The target was a DUF433 domain-containing protein from an unclassified Moorena, possibly just one domain of it: MSIQQITTEYIAIDPDYCYGKPRIAGTRMPVAAIAEMYLEMKESLEEIAHKYDLSLAQVHGAMAYYTKGNREQGTGNRE

The starting binder was a nanobody of 124 residues: QVQLVESGGGLVQPGGSLRLSCAASGFTSGYYVYAWFRQAPGKEREGVSWLLSVGGSTTYVDSVKDRFTISRHNANNTVYLQMNMLKPEDTAIYYCAARELTRLGRSPESFDYWGQGTQVTVSS

Predicted structure:
Amino acid sequence: MSIQQITTEYIAIDPDYCYGKPRIAGTRMPVAAIAEMYLEMKESLEEIAHKYDLSLAQVHGAMAYYTKGNREQGTGNRE
Amino acid sequence: QVQLVESGGGLVQPGGSLRLSCAASGFTSGYYVYAWFRQAPGKEREGVSWLLSVGGSTTYVDSVKDRFTISRHNANNTVYLQMNMLKPEDTAIYYCAARELTRLGRSPESFDYWGQGTQVTVSS
Repeated sequence: MSIQQITTEYIAIDPDYCYGKPRIAGTRMPVAAIAEMYLEMKESLEEIAHKYDLSLAQVHGAMAYYTKGNREQGTGNRE
Repeated sequence: QVQLVESGGGLVQPGGSLRLSCAASGFTSGYYVYAWFRQAPGKEREGVSWLLSVGGSTTYVDSVKDRFTISRHNANNTVYLQMNMLKPEDTAIYYCAARELTRLGRSPESFDYWGQGTQVTVSS
């Protein structure tokens, strides 16, 4: 029952990989690592893609997934 | 139980070099951001450098860019800060810190694990 749950074309979740955290499908690159590099370390998505031999679509997909997950986790206290 | 232990601080002349070490132990499985912070007398604790444990990406505050290098030796999980071309304004207590990757944030408030600090003094 190791079903890879893909929430976008580029994201996989598998309890056996990356400690069960979302990753770019076909890689060991966690979504949160992409978010850290882009948001906190201020790397461009193009730099990230080039550095890790990822497509720009993969990196944008990771950020889209991250943004949706954060919105769902953090939106309840703004009202 | 997570422990971070700094060493390598000391007194050095302007233009000199110093290498700080941070021995990290007790971390649970997962990904982390390691960082060096510093606090000069009468000033707020400020970030100096950050290192992402997965992939190895680093970043620096502008005032130390090209002079300081953060690195990590995976086998013994030791984080280093190589400090070159030291200036009197680099005088501070330097702290090693860590947070889980999913926490995000570059400020001291985002970091959960801290060393005791090591003093660096740059003076003639």

Numbering runs sequentially along each chain, without an antibody scheme. The site combined a loop patch around target Y19 and P30 with a helical surface carrying the acidic E36 and E40, the nonpolar M37 and M41, and nearby K51 and Y52. The binder's CDR1 loop lay against the patch, CDR2 covered the methionines, and CDR3 met the glutamates. All structures and binding effects here were computed rather than measured, and could be wrong.

## Round 1: T59I

When introduced into this binder, T59I was predicted to improve binding. The CDR2 threonine had rested against target M41, and isoleucine reached both M41 and K42, plausibly because a greasier side chain suits methionine and lysine's hydrocarbon stem. Binder W50 replaced L52 against M41, and binder R106 gained a salt bridge to target E40 while nearing the like-charged K42. Binder S57 lost touch with target M37 and Y52. This variant became the running best.

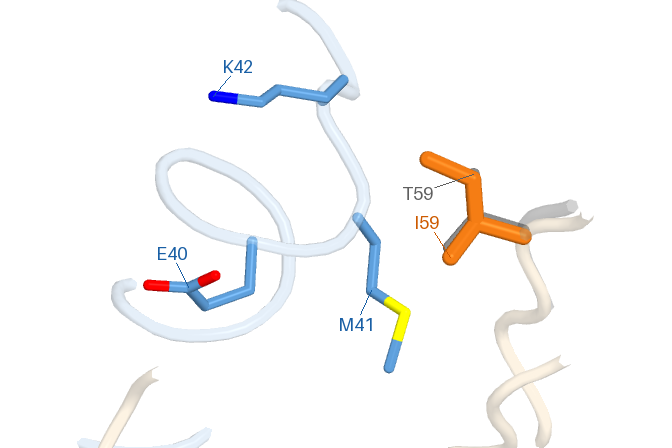
T59I beside target E40, M41 and K42, with the old side chain gray, the new one orange and target residues blue. In every panel, a dashed line is a polar contact in that particular model; only those that persist from model to model count as bonds in the text.

## Round 2: L101F

With L101F, predicted binding was greatly diminished. The CDR3 leucine had nestled against target A32, A33 and E36, perhaps leaving too little room for an aromatic ring. The variant could not be placed reliably on the target, and leucine stayed.

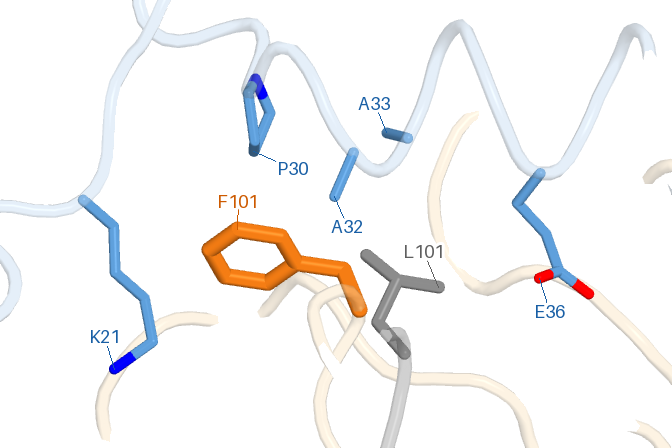
L101F with target A32, A33 and E36.

## Round 3: G55V

G55V sent predicted binding down. The CDR2 glycine had made a backbone hydrogen bond to target Y52, which valine traded for packing against M29, M37 and Y52. Binder S57 recovered its earlier contacts, but L52 left target M37 and the R106 salt bridge disappeared. The extra bulk may have unsettled the fit, and glycine was kept.

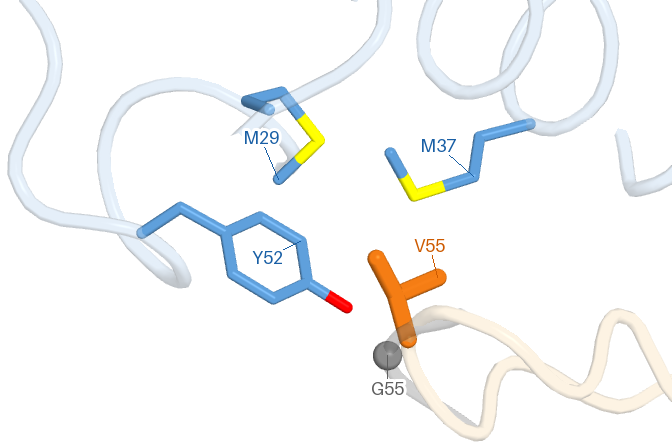
G55V with target M29, M37 and Y52.

## Round 4: L104N

In comparison to the running best, the binder carrying L104N showed a loss of predicted affinity. The CDR3 leucine had lain across target E36, E40 and Y66, whereas asparagine only grazed the last two. Despite its acids, this spot seemed to suit a hydrocarbon that could cover the glutamate stems and tyrosine ring. Leucine remained.

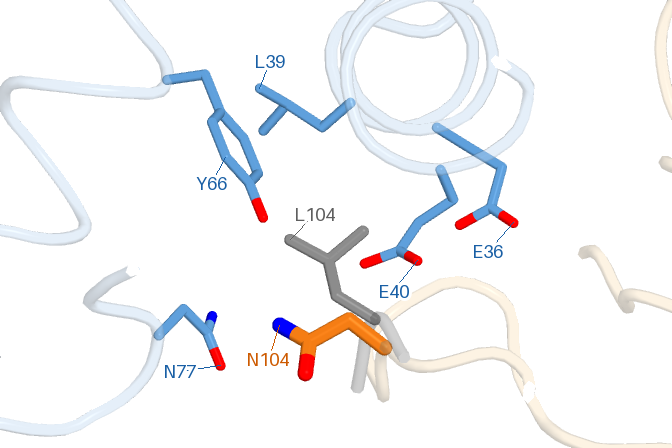
L104N with target E36, L39, E40 and Y66.

## Round 5: Y31R

Y31R was expected to weaken binding severely. The CDR1 tyrosine had fitted against target C18, Y19 and P30, a largely nonpolar patch that probably favored a flat ring over a flexible, charged chain. No dependable complex emerged, and the substitution was dropped.

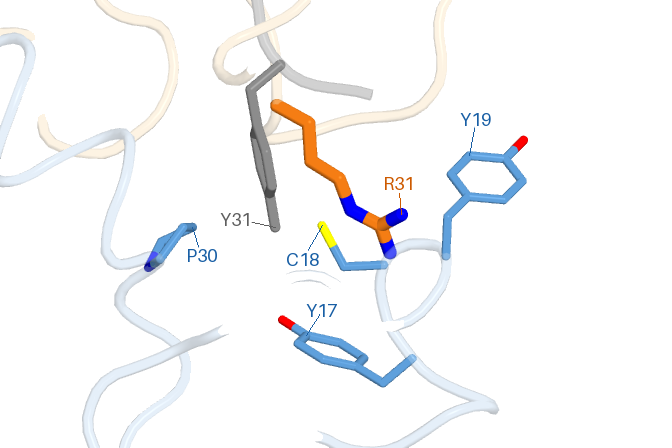
Y31R with target C18, Y19 and P30.

## Round 6: G30M, V33K and G105N

Combining G30M, V33K and G105N gave a large predicted affinity loss. In CDR1, G30 had brushed target Y19 and V33 had leaned on E36, while G105 in CDR3 had bonded through its backbone to E40. Lysine might look a natural partner for E36, but the binding arrangement became uncertain, and no single substitution could be blamed. All were discarded.

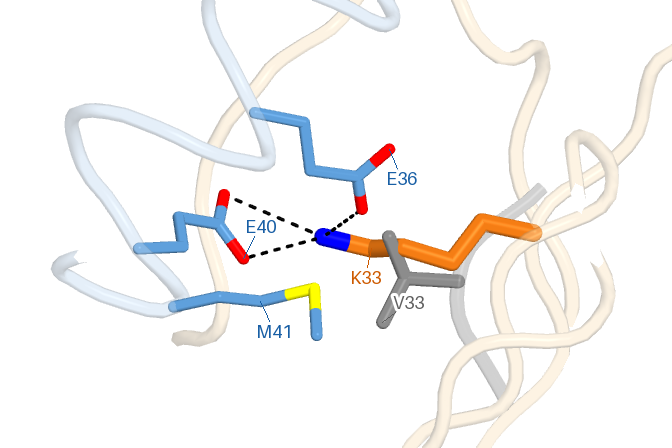
V33K with target E36, E40 and M41.

## Round 7: Y31L

Placed in the running best, Y31L impaired modelled binding. Leucine held on to target Y19 but gave up the tyrosine's contacts with C18 and P30. Binder W50 also left target M41, and R106 lost its hydrogen bond to the E40 backbone. Leucine did less harm than arginine, yet the patch apparently needed the ring's breadth too, so tyrosine stayed.

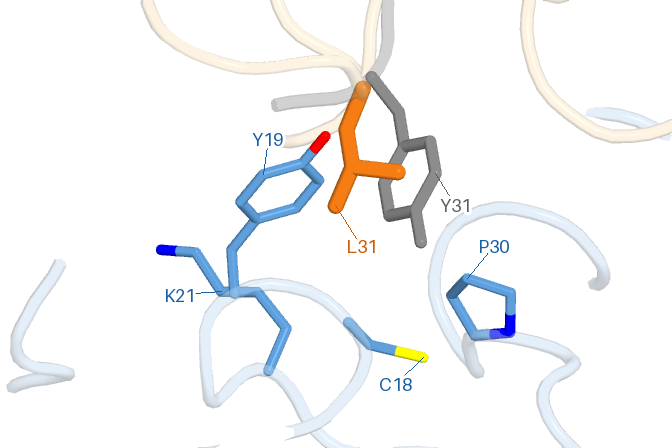
Y31L with target C18, Y19, K21 and P30.

## Round 8: Y31K, L52S and G105L

For the mutant with Y31K, L52S and G105L, predicted binding was sharply reduced. It removed the CDR1 ring, shortened the CDR2 leucine lying against target E36 and M37, and added bulk beside E40. Any of these could explain why it found no convincing position on the target, and none was kept.

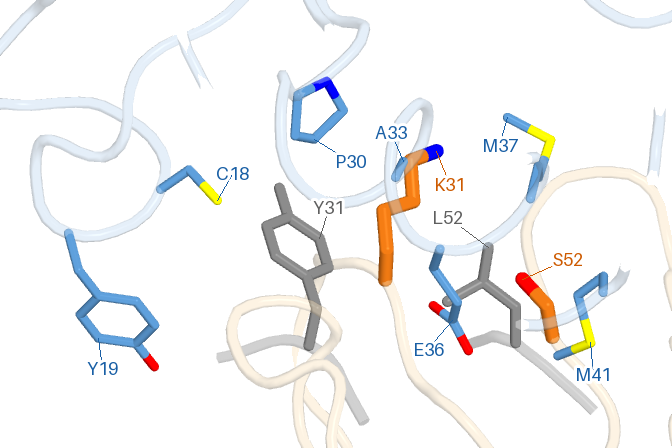
L52S and Y31K with target Y19, P30, E36 and M37.

## Round 9: S29D, L101I and G105V

With S29D, L101I and G105V together, predicted binding fell a long way. Binder S29 had touched target Y19, L101 had sat by the alanines, and G105 had bonded to E40. Branching close to the backbone may have crowded CDR3, but without a trustworthy structure the cause stayed open. The running best stood.

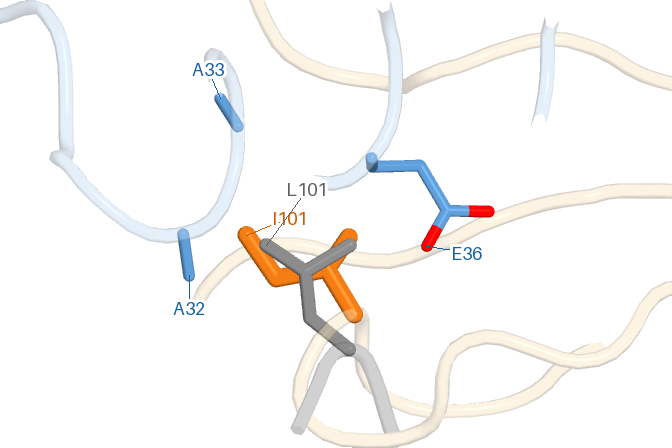
L101I with target A32, A33 and E36.

## Round 10: L104I

Relative to the running best, the L104I binder had lower predicted affinity. Like asparagine, isoleucine lost target E36 and only skimmed E40 and Y66. Since it is just as greasy as leucine, shape probably mattered as well as chemistry, and leucine was retained.

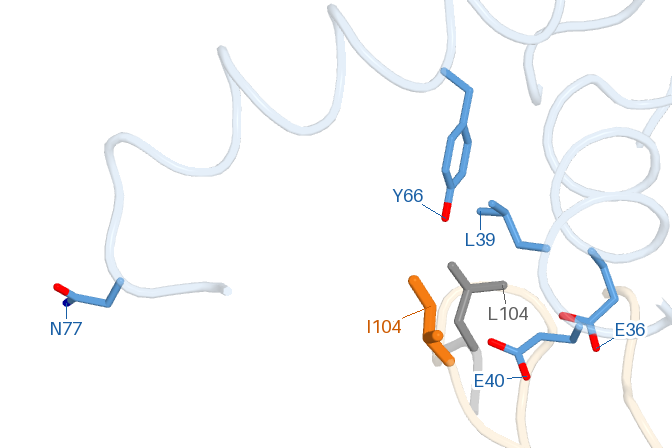
L104I with target E36, L39, E40 and Y66.

## Round 11: S29D, G30P and S110A

S29D, G30P and S110A were together expected to improve binding. Aspartate kept the serine's contact with target Y19 and added a salt bridge to K21. Proline settled against Y19, which glycine had hardly reached. Position 110 in CDR3 made no lasting target contact either way. The CDR1 changes looked the likelier cause, though this round could not separate them, and all three entered the running best.

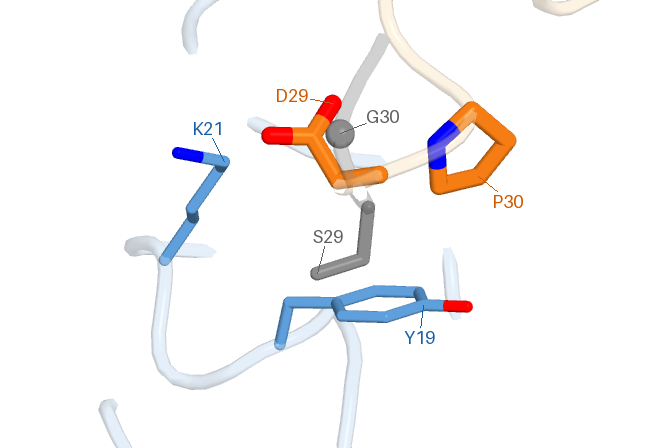
S29D and G30P with target Y19 and K21.

## Round 12: P30G

Reverting just the binder's proline, P30G, gave a predicted affinity loss. Glycine again scarcely met target Y19. Binder D29 and Y31 both lost target K21, and V33 slipped off M41. Proline therefore contributed in this setting, probably by stiffening CDR1 and positioning its neighbors as well as by packing, and it stayed.

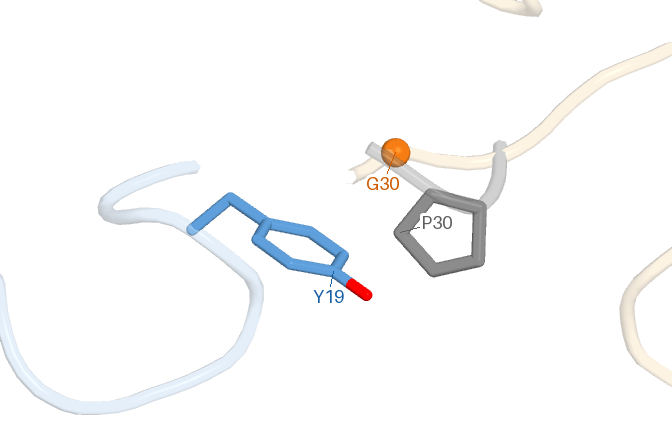
Binder P30G with target Y19.

## Round 13: L101D

Introducing L101D was predicted to impair binding badly. Aspartate would put a negative charge where leucine had met target A32, A33 and the already negative E36. No reliable complex formed in the prediction, as with phenylalanine, suggesting that this position needed both a particular size and a nonpolar surface. Leucine was kept.

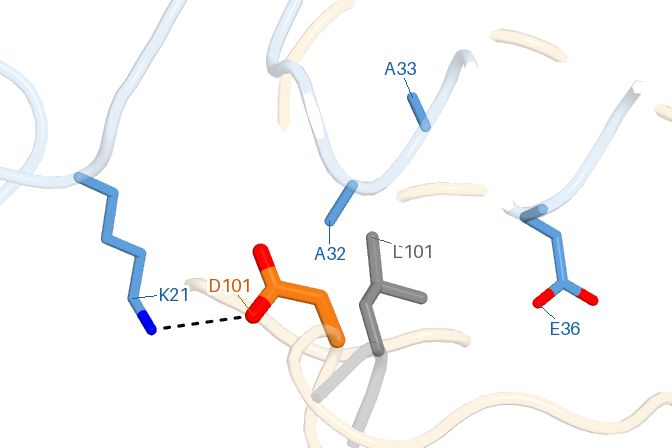
L101D with target A32, A33 and E36.

## Round 14: R106L

In the R106L mutant, computed binding was diminished. The CDR3 arginine had paired with target E40 while sitting near the positive K42. Leucine removed that repulsion and still touched E40, but could not form a salt bridge. Binder V33, L52 and I59 also lost target M41, A33 and K42, respectively. The charge pair seemed worth its awkward neighbor, and arginine remained.

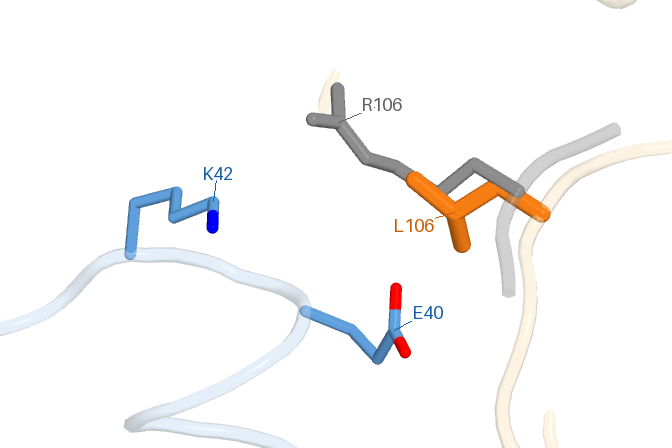
R106L with target E40 and K42.

## Round 15: E100D

With E100D, predicted binding went up. The CDR3 glutamate had been at the fringe of target E36, while the shorter aspartate had no persistent target contact. Binder L101 also lost target A33, so the contacts did not clearly explain the gain, although drawing one acid away from another may have helped. The substitution joined the running best.

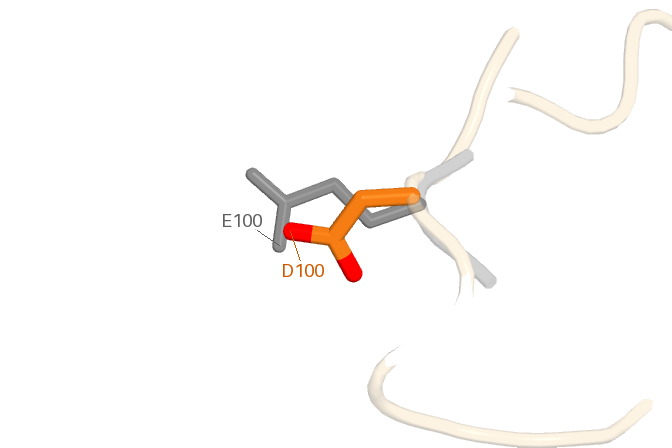
E100D, with no target residue close enough to be drawn.

## Round 16: V33Y, L101R and L104N

Against the running best, the binder carrying V33Y, L101R and L104N showed a steep loss of predicted affinity. It enlarged the valine beside target E36 and M41 and made both CDR3 leucines polar, leaving no credible bound structure. L104N had already hurt alone, but the shares here were unknown. None was carried forward.

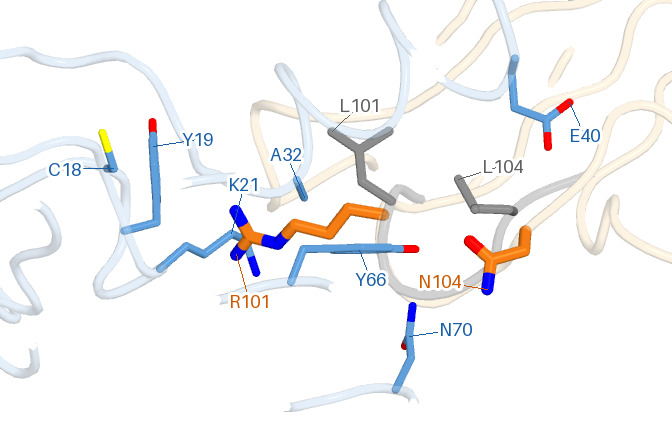
L104N and L101R, laid onto the earlier design's pose, with target A32, E40 and Y66.

## Round 17: S57R

S57R was expected to weaken binding greatly. The CDR2 serine had touched target M41 and hydrogen bonded to E43 and K51. Arginine gained a salt bridge to E43 and a bond to the M41 backbone, but lost K51, and binder I59 left target K42. Bulk and positive charge near K51 may have outweighed the new pairing. Serine stayed.

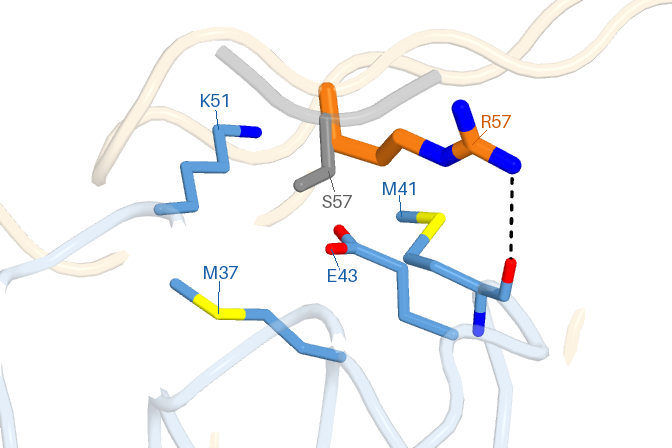
S57R with target M41, E43 and K51.

## Round 18: S57T

The S57T variant came out with a predicted affinity loss. Threonine rested against target M41 and E43 but, despite its hydroxyl, made neither of serine's hydrogen bonds. As with arginine, binder I59 lost target K42 while L101 regained A33. Even an extra methyl group seemed to disturb the geometry, and serine was kept.

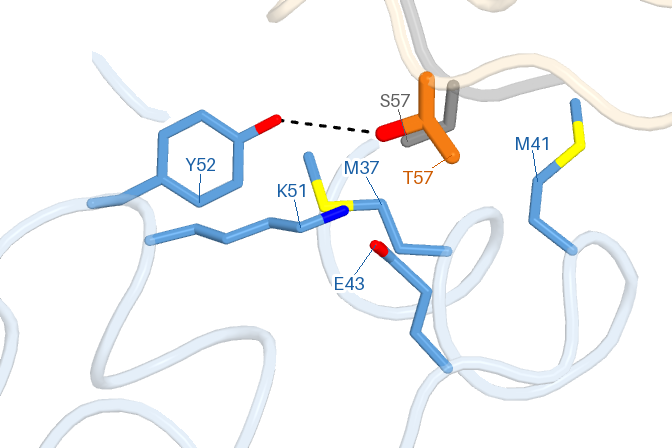
S57T with target M41, E43 and K51.

## What the target wants

The best design came from round 15 and carried S29D, G30P, T59I, E100D and S110A. It had a confidently modelled interface and far better predicted binding than the start.

Its sequence was: QVQLVESGGGLVQPGGSLRLSCAASGFTDPYYVYAWFRQAPGKEREGVSWLLSVGGSTIYVDSVKDRFTISRHNANNTVYLQMNMLKPEDTAIYYCAARDLTRLGRSPEAFDYWGQGTQVTVSS

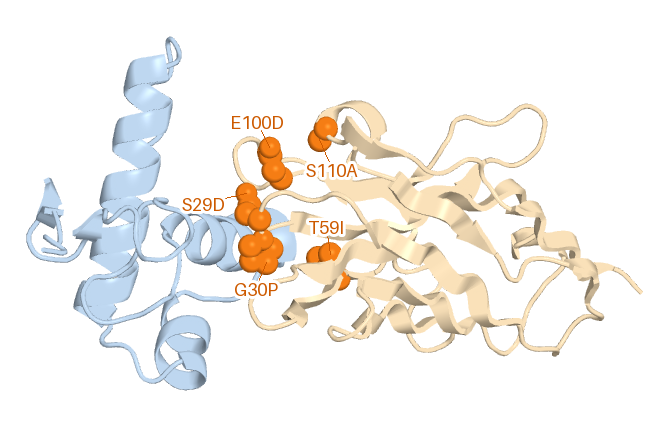
The final complex, with the target pale blue, the binder pale orange and side chains that differ from the start as orange spheres.

At the target's Y19 patch, the predictions favored a rigid proline at binder position 30 and a broad tyrosine ring at 31. An aspartate at 29 paired with target K21, though its own contribution was never isolated. Along the helical surface they favored closely fitted nonpolar side chains: isoleucine at binder 59 against target M41 and K42, and leucines at 101 and 104 on either side of E36.

The favored polar contacts were specific, with binder S57 bonding to target E43 and K51 and binder R106 pairing with E40. Binder R99 paired with target E36 but was never varied, and V33, L52 and G105 were changed only in combinations. The predictions argued against added bulk at binder 55, 57 and 101, charge at 31 or 101, a different shape or a polar group at 104, and the longer acid at 100.